# A nanobody against the modifier of suppressor tRNAs

The target, modifier of suppressor tRNAs from Tevenvirinae, or possibly one domain of it: MKQQLTQDQFEDILFNPDLTVVQKDVSGHLEHTTYAYVYQGALAVYAAVRHITEAGTTYWKEAI

The starting binder, a nanobody of 117 residues: EVQLVESGGGLVQTGGSLRLSCTASGSIFSFFLMGWYRQVPGTQYELVAGIFADGSTIYEDSVKGRFTISRDNAKNTLYLQMNSLKPEDTGMYYCAGRTYSYPDMSWGQGTQVTVSS

Computed backbone of the complex, before any changes:
Amino acid sequence: MKQQLTQDQFEDILFNPDLTVVQKDVSGHLEHTTYAYVYQGALAVYAAVRHITEAGTTYWKEAI
Amino acid sequence: EVQLVESGGGLVQTGGSLRLSCTASGSIFSFFLMGWYRQVPGTQYELVAGIFADGSTIYEDSVKGRFTISRDNAKNTLYLQMNSLKPEDTGMYYCAGRTYSYPDMSWGQGTQVTVSS
């Protein structure tokens, strides 16, 4: 299930110093997606996502 | 692990300026994000300014228009230019970031900024 985020909520997750975050960037034609996988111990629990297109930027989080 | 070393803190009067520097032992482009955080004793850390690998920046509302985060590729250094300083900007300032290979936040040791009336 995807939960929409604001830009501020996405940034709060990535810059939260108490979280363990692994980032993966995927680029395509006129498209860029950033996945920030948030871990609890050895398990990724959710991803915060930034999706950039010509139409604009959207943010969400989704459970893993 | 990449080591971060801050410098440039000090005592300044209200309205003054300081430039903080953060030098990385490895490439600063190993970081997918970096930022400056500050803490007044007895409070939690707050993000002051951040920068992503693609160069996009964010700022806490209270510092917008006064502070500028930037990177110098040739010097492998992250900067925070602080202008129009106010007493409420007083605190310990930390350089920090996350690399693609190390998921926990890496921190510098901090540099004190004190703004007098």
């Amino acid at each position: 299930m995807k939960q929409q985020l604001t830009q501020d909520q996405f940034e709060d997750i990535l810059f939260n110093p108490d979280l363990t975050v692994v980032q993966k960037d995927v680029s395509g034609h006129l498209e860029h997606t950033t996945y920030a996988y948030v871990y609890q111990g050895a398990l990724a629990v959710y991803a915060a996502v930034r999706h950039i297109t010509e139409a604009g930027t959207t943010y969400w989080k989704e459970a893993i | 692990e990449v080591q971060l070393v801050e410098s440039g803190g000090g005592l300044v009067q209200t309205g003054g300026s300081l430039r903080l520097s953060c030098t990385a032992s490895g490439s600063i482009f190993s970081f997918f994000l970096m930022g400056w955080y500050r803490q007044v004793p007895g409070t939690q850390y707050e993000l002051v300014a951040g920068i992503f690998a693609d160069g996009s920046t964010i700022y806490e509302d209270s510092v917008k228009g006064r502070f500028t985060i930037s990177r110098d590729n040739a010097k492998n250094t992250l900067y925070l230019q602080m202008n129009s300083l106010k007493p409420e900007d007083t605190g310990m300032y930390y350089c920090a970031g996350r690399t693609y290979s190390y998921p926990d936040m890496s921190w510098g040791q901090g540099t004190q900024v004190t703004v007098s009336s």

The target site includes helical residues Asp8 and Glu11 through Phe15, loop residues Asn16, Pro17 and Leu19, and strand residues Thr20 through Gln23 and Arg50. The nanobody's CDR1 and CDR2 loops meet Leu14 and Phe15, while CDR3 follows the target's loop and strand. Numbering is sequential along each chain and follows no antibody scheme.

Every structure and effect described here is computed, with no experimental confirmation. Each design mutates the reference, the best binder so far, and is compared with it.

## Arginine 98 to lysine

Can one positive side chain stand in for another in CDR3? The mutation is predicted to be harmful. Arg98 hydrogen-bonds to the backbone of the target's Leu14, Asn16 and Leu19 and lies against Val21, whereas the lysine design cannot be placed reliably. Charge alone seems insufficient: arginine's branched tip can reach several backbone oxygens at once.

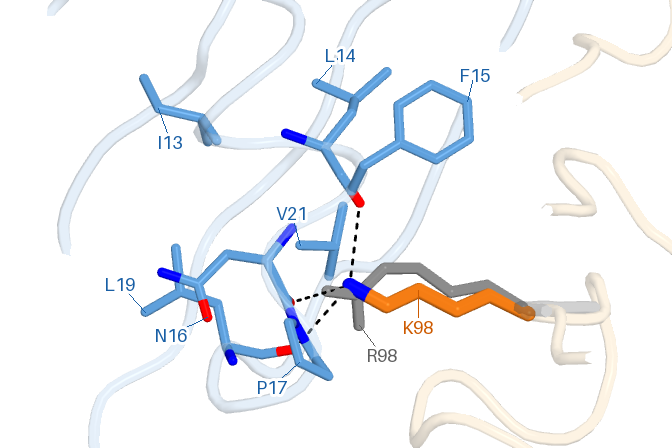
Arginine 98 to lysine beside target Leu14, Asn16, Leu19 and Val21, with the old side chain gray, the new one orange and the target's residues blue. Here and below, any dashes link polar atoms that lie close in one sampled model; the text counts only contacts that most of the models share.

## Phenylalanine 32 to threonine

What happens when a CDR1 ring gives way to a small polar group? This design is predicted to bind better and becomes the reference. Both side chains touch the target's Gln23, but the binder's Tyr37 now reaches Pro17, and its Pro103 adds packing with Val21. Less bulk may let the nanobody settle closer.

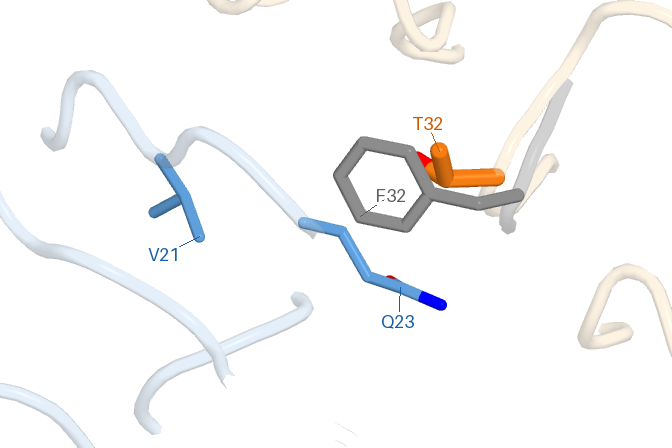
Phenylalanine 32 to threonine, with target Val21 and Gln23.

## Glycine 50 to isoleucine

How does a hydrophobic side chain fare at this CDR2 position? It is predicted to diminish binding sharply. The binder's Gly50 only grazes the target's Phe15, and with isoleucine the arrangement of the complex becomes uncertain. The space beside glycine may be room that the target's ring needs.

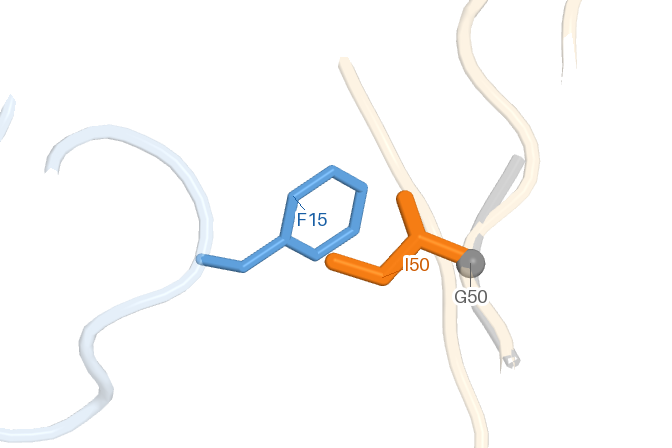
Glycine 50 to isoleucine, laid onto the earlier design's pose near target Phe15.

## Isoleucine 58 to arginine

What does a positive charge do at this position in CDR2? It is predicted to boost binding, and Arg58 is carried forward. Isoleucine rests against the target's Glu11 and Phe15. Arginine keeps both contacts, adds salt bridges to Glu11 and Asp12, and hydrogen-bonds to the backbone of Asp8. Its long stem and charged tip appear well matched to this acidic helix.

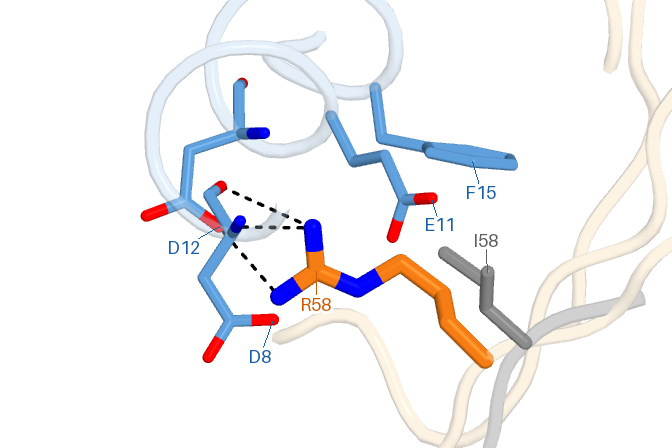
Isoleucine 58 to arginine, with target Asp8, Glu11, Asp12 and Phe15.

## Leucine 33 to isoleucine and phenylalanine 52 to isoleucine

How do two isoleucines fare against the target's hydrophobic patch? The pair is predicted to be helpful and enters the reference. Both positions still contact the target's Leu14 and Phe15, while position 52 lets go of Glu11. The shapes may fit more comfortably, but the contacts do not explain the gain or show which mutation supplies it.

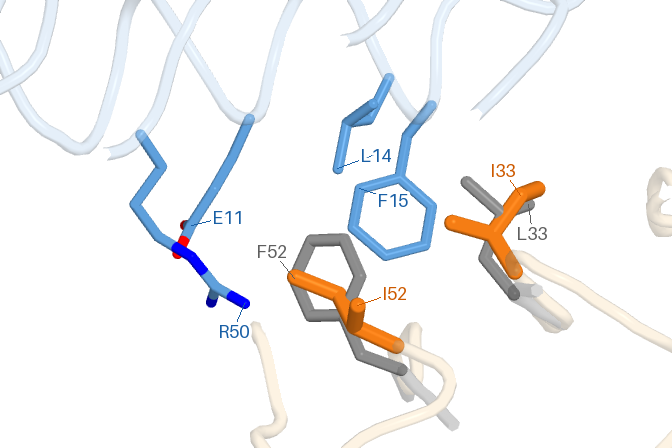
Leucine 33 to isoleucine and phenylalanine 52 to isoleucine, with target Glu11, Leu14, Phe15 and Arg50.

## Threonine 32 to phenylalanine and aspartate 104 to glutamate

What follows from restoring the CDR1 ring while lengthening a CDR3 acid? The design is predicted to bind far worse. Phe32 still meets the target's Gln23, but Glu104 loses aspartate's hydrogen bond to Thr20 and finds no lasting partner. The binder's Ile52 shifts from Leu14 toward Glu11, and its Pro103 loses packing with Val21. Either mutation could be responsible.

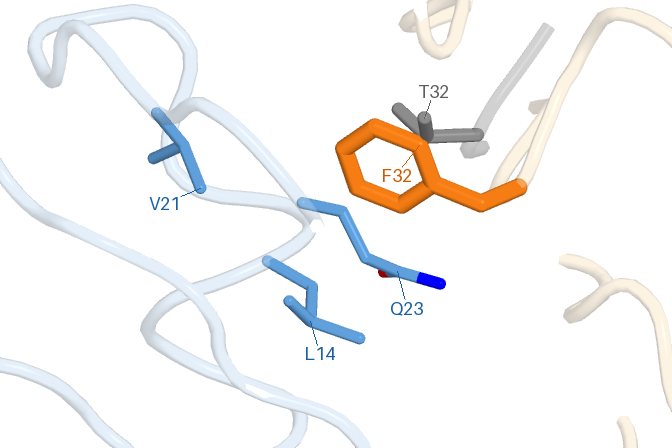
Threonine 32 to phenylalanine, with target Leu14, Val21 and Gln23.

## Methionine 34 to tryptophan and arginine 98 to tryptophan

How does the interface respond to two large aromatic groups? They are predicted to be very harmful, and no dependable binding arrangement emerges. The binder's Met34 has only marginal contact with the target's Phe15, while tryptophan at 98 cannot reproduce arginine's set of hydrogen bonds. Lost bonding and added bulk are both plausible causes.

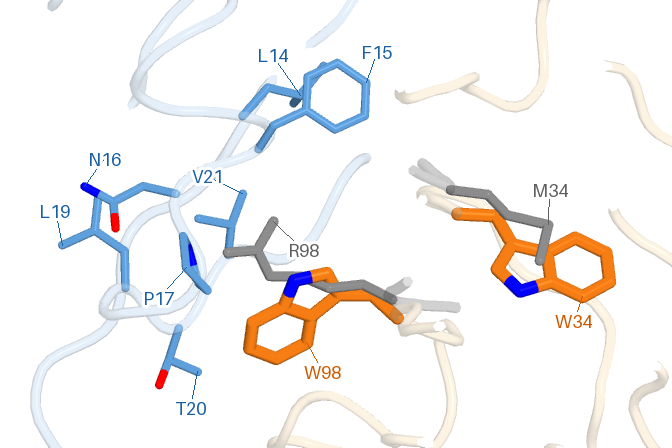
Methionine 34 to tryptophan and arginine 98 to tryptophan, near target Leu14, Phe15, Asn16, Leu19 and Val21.

## Arginine 98 to tyrosine and proline 103 to methionine

What do tyrosine and methionine offer in CDR3? Together they are predicted to diminish binding greatly. Tyr98 touches the target's Thr20 and Val21, but of arginine's backbone partners it keeps only Leu19. Pro103 lies along Thr20, Val21 and Val22 and forms a backbone hydrogen bond with Val21, whereas methionine merely brushes Thr20. A new hydrogen bond from the binder's Ser56 to the target's Arg50 apparently cannot compensate.

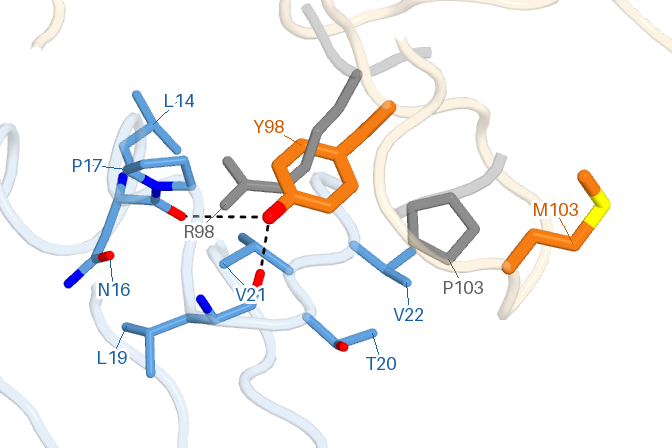
Arginine 98 to tyrosine and proline 103 to methionine, with target Leu14, Asn16 and Leu19 through Val22.

## Isoleucine 51 to valine and arginine 98 to leucine

What about a shorter side chain at 51 and a nonpolar one at 98? Binding is predicted to be much worse. Position 51 stays on the fringe of the target's Phe15. Leu98 keeps the contact with Val21, but its side chain cannot hydrogen-bond to the target's backbone. That loss is the likelier cause, although the two mutations are not separated.

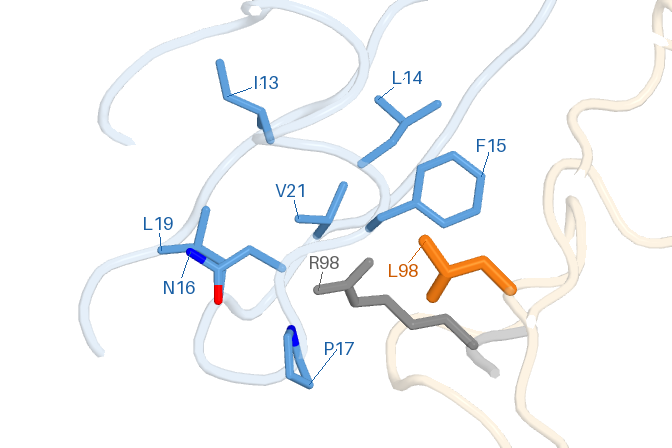
Arginine 98 to leucine, with target Leu14, Asn16, Leu19 and Val21.

## Isoleucine 52 to glutamate and tyrosine 100 to leucine

How does an acid in CDR2 combine with a leucine in CDR3? The combination is predicted to boost binding, making this the reference. Glu52 retains contact with the target's Leu14 and Phe15 and takes over the salt bridge to Arg50 from the binder's Asp54, though it sits near the like-charged Glu11. The binder's Arg58 leaves Phe15 and engages Glu11 and Asp12 more closely.

Meanwhile, Leu100 gives up tyrosine's hydrogen bond to the target's Asp25 and most of its contact with Gln23. The new salt bridge is an appealing explanation, but neither mutation is tested alone.

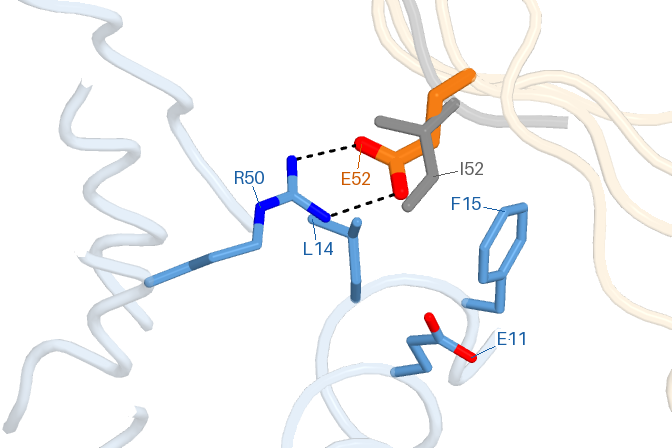
Isoleucine 52 to glutamate, with target Glu11, Leu14, Phe15 and Arg50.

## Isoleucine 33 to valine and glycine 50 to tyrosine

What happens when one neighbor of the target's Phe15 shrinks and another grows? The exchange is predicted to be strongly harmful, leaving the binder's position unresolved. Valine shortens a side chain that touches the target's Leu14 and Phe15, and tyrosine puts a ring where glycine has no side chain. Crowding at 50 would fit the earlier isoleucine result, though valine may contribute.

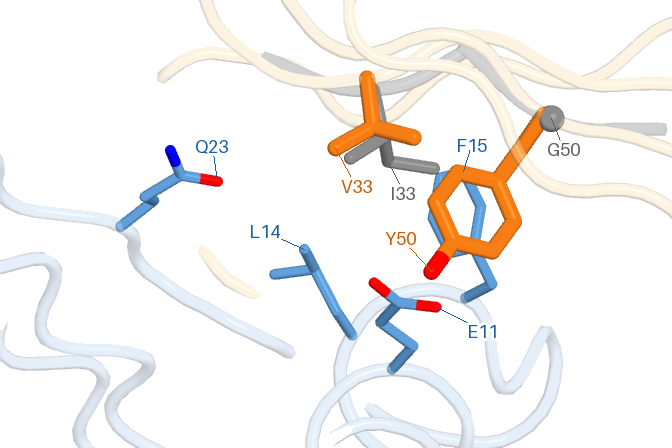
Isoleucine 33 to valine and glycine 50 to tyrosine, laid onto the earlier design's pose near target Leu14 and Phe15.

## Glycine 50 to asparagine and proline 103 to valine

How do a polar group at 50 and a branched one at 103 fare? This design is predicted to bind far worse and yields no trustworthy complex. Asparagine adds bulk beside the target's Phe15, while valine replaces the rigid proline that lies along Thr20 through Val22. Either could unsettle the fit.

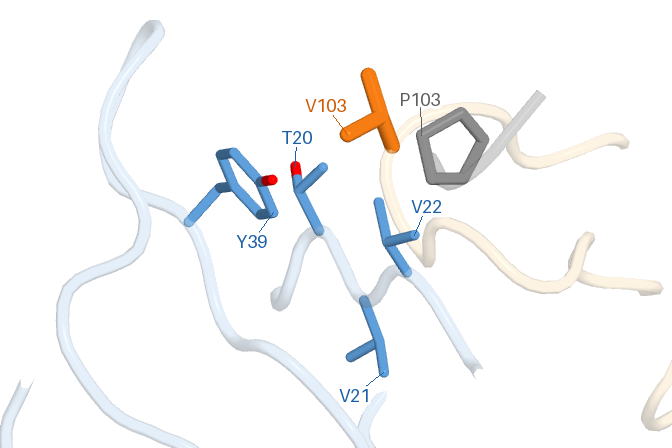
Proline 103 to valine, laid onto the earlier design's pose near target Thr20, Val21, Val22 and Tyr39.

## Glutamate 52 to methionine and proline 103 to methionine

What do two flexible, nonpolar side chains bring? They are predicted to diminish binding markedly. Met52 touches the target's Leu14, Phe15 and Arg50, but the salt bridge to Arg50 passes back to the binder's Asp54, and the binder's Arg58 shifts toward Asp8. Met103 keeps contact with the target's Thr20 and Val22 and reaches Tyr39, yet loses the backbone hydrogen bond to Val21. The added packing seems a poor trade for these polar links.

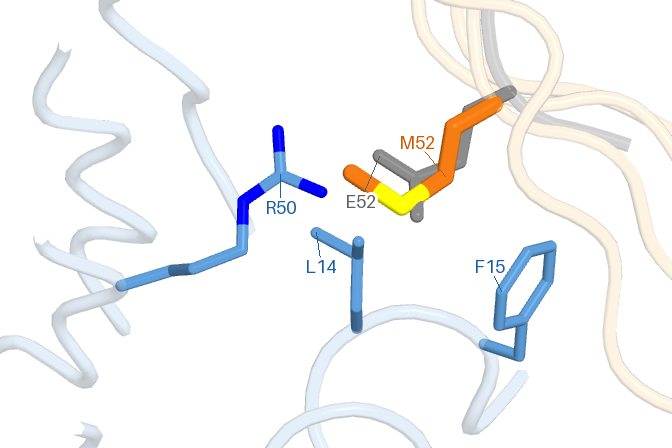
Glutamate 52 to methionine, with target Leu14, Phe15 and Arg50.

## Glycine 50 to serine

What does a very small side chain do here, on its own? Even serine is predicted to be very harmful, with the binder's placement again in doubt. Isoleucine, tyrosine and asparagine accompany the same result. The simplest inference is that the target's Phe15 leaves no room for these side chains, although glycine's backbone freedom could also matter.

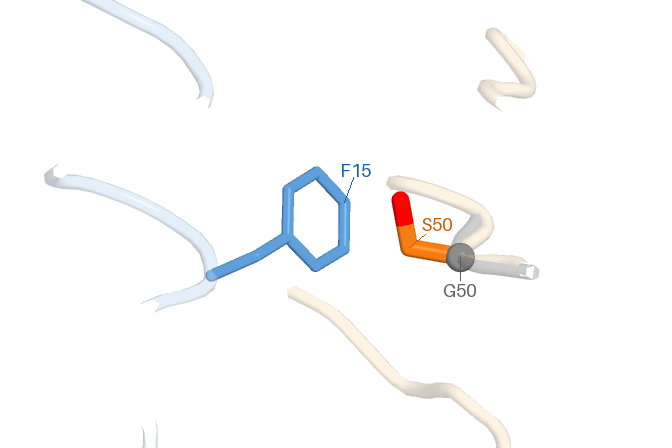
Glycine 50 to serine, laid onto the earlier design's pose near target Phe15.

## Glutamate 52 to aspartate and arginine 98 to valine

What comes of shortening both side chains? The design is predicted to bind much worse. Asp52 keeps the salt bridge to the target's Arg50 and the contact with Leu14, but trades Phe15 for Gln23. Val98 loses arginine's hydrogen bonds and hardly reaches the target's Val21. Since other replacements of Arg98 also fare poorly, this result says little about aspartate itself.

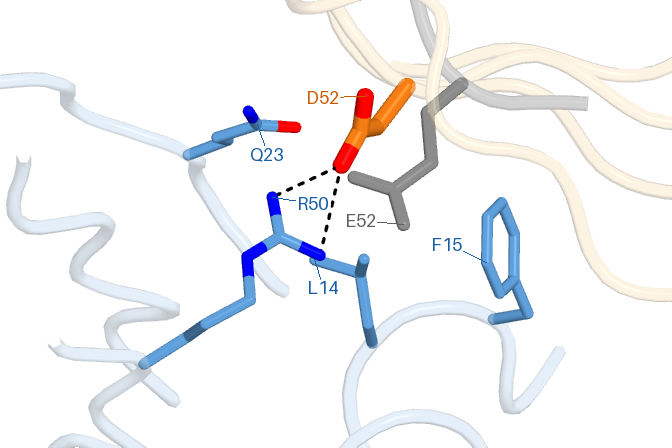
Glutamate 52 to aspartate, with target Leu14, Phe15, Gln23 and Arg50.

## Arginine 98 to histidine

How does a nitrogen-bearing ring compare with arginine? The mutation is predicted to diminish binding severely. His98 still touches the target's Val21, but the hydrogen bonds to Leu14, Asn16 and Leu19 disappear, as does the backbone bond between the binder's Pro103 and Val21. This single change suggests that Arg98 also holds neighboring contacts in register.

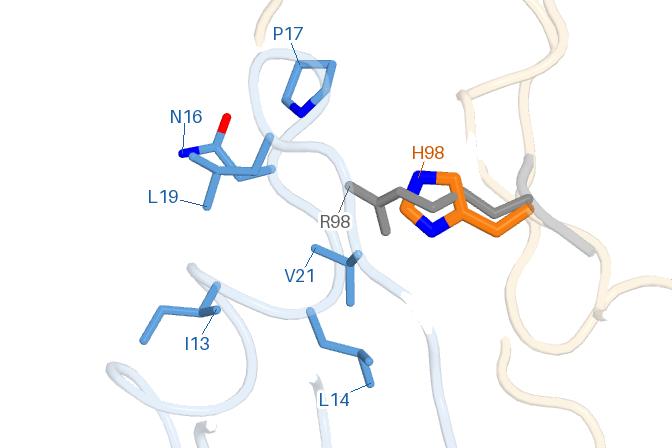
Arginine 98 to histidine, with target Leu14, Asn16, Leu19 and Val21.

## Threonine 32 to phenylalanine and isoleucine 33 to leucine

What do the original CDR1 residues do in this setting? Their return is predicted to be very harmful. Position 32 still meets the target's Gln23, and position 33 still meets Leu14 and Phe15, so the contacts offer no explanation. The result agrees with the earlier preference for Thr32, but leucine's share is unknown.

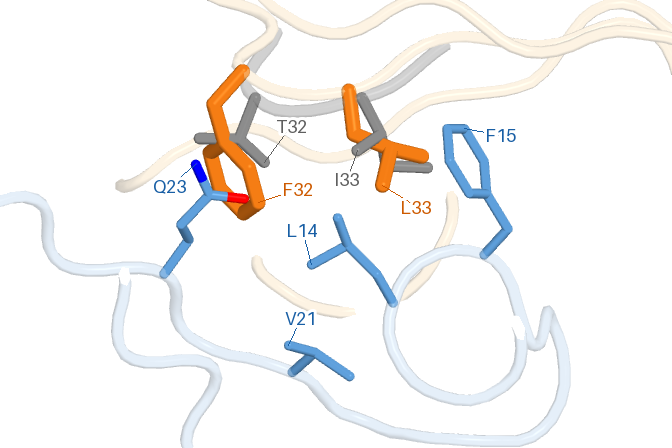
Threonine 32 to phenylalanine and isoleucine 33 to leucine, with target Leu14, Phe15, Val21 and Gln23.

## What this target wants from a binder

The best design overall has the sequence: EVQLVESGGGLVQTGGSLRLSCTASGSIFSFTIMGWYRQVPGTQYELVAGIEADGSTRYEDSVKGRFTISRDNAKNTLYLQMNSLKPEDTGMYYCAGRTLSYPDMSWGQGTQVTVSS

It carries Thr32, Ile33, Glu52, Arg58 and Leu100. It is predicted to bind far better than the starting nanobody, and its interface is modelled with confidence.

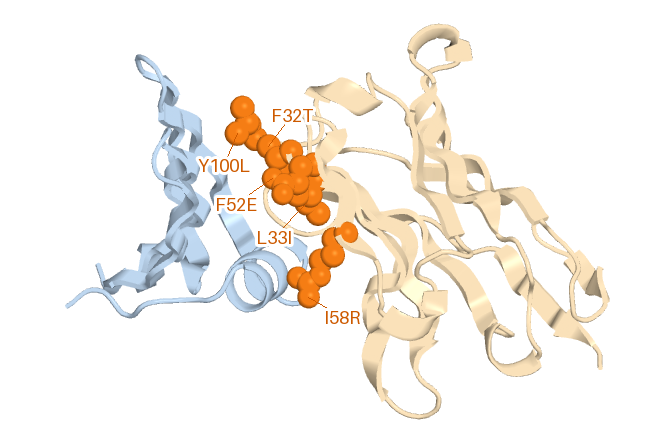
The whole final complex, with the target pale blue, the binder pale orange and the side chains that differ from the start as orange spheres.

The predictions favor arginine at binder position 98, where it bonds to the target's backbone at Leu14, Asn16 and Leu19, and glycine at 50, beside the target's Phe15. They favor surrounding the target's Leu14 and Phe15 with the binder's Ile33, Leu47 and the stem of Glu52, while the binder's Tyr37, Met105 and Trp107 cover Pro17.

Around that core, they favor small Thr32 against the target's Gln23 and complementary charges: Arg58 facing the target's Glu11 and Asp12, and Glu52 facing its Arg50. The binder's Pro103 and Asp104 appear worth keeping along the target's strand. Support for Ile33, Glu52, Leu100, Pro103 and Asp104 comes only from paired mutations.

The predictions argue against replacing Arg98, even with lysine, adding a side chain at 50, restoring the ring at 32, or trading backbone hydrogen bonds for extra hydrophobic contact.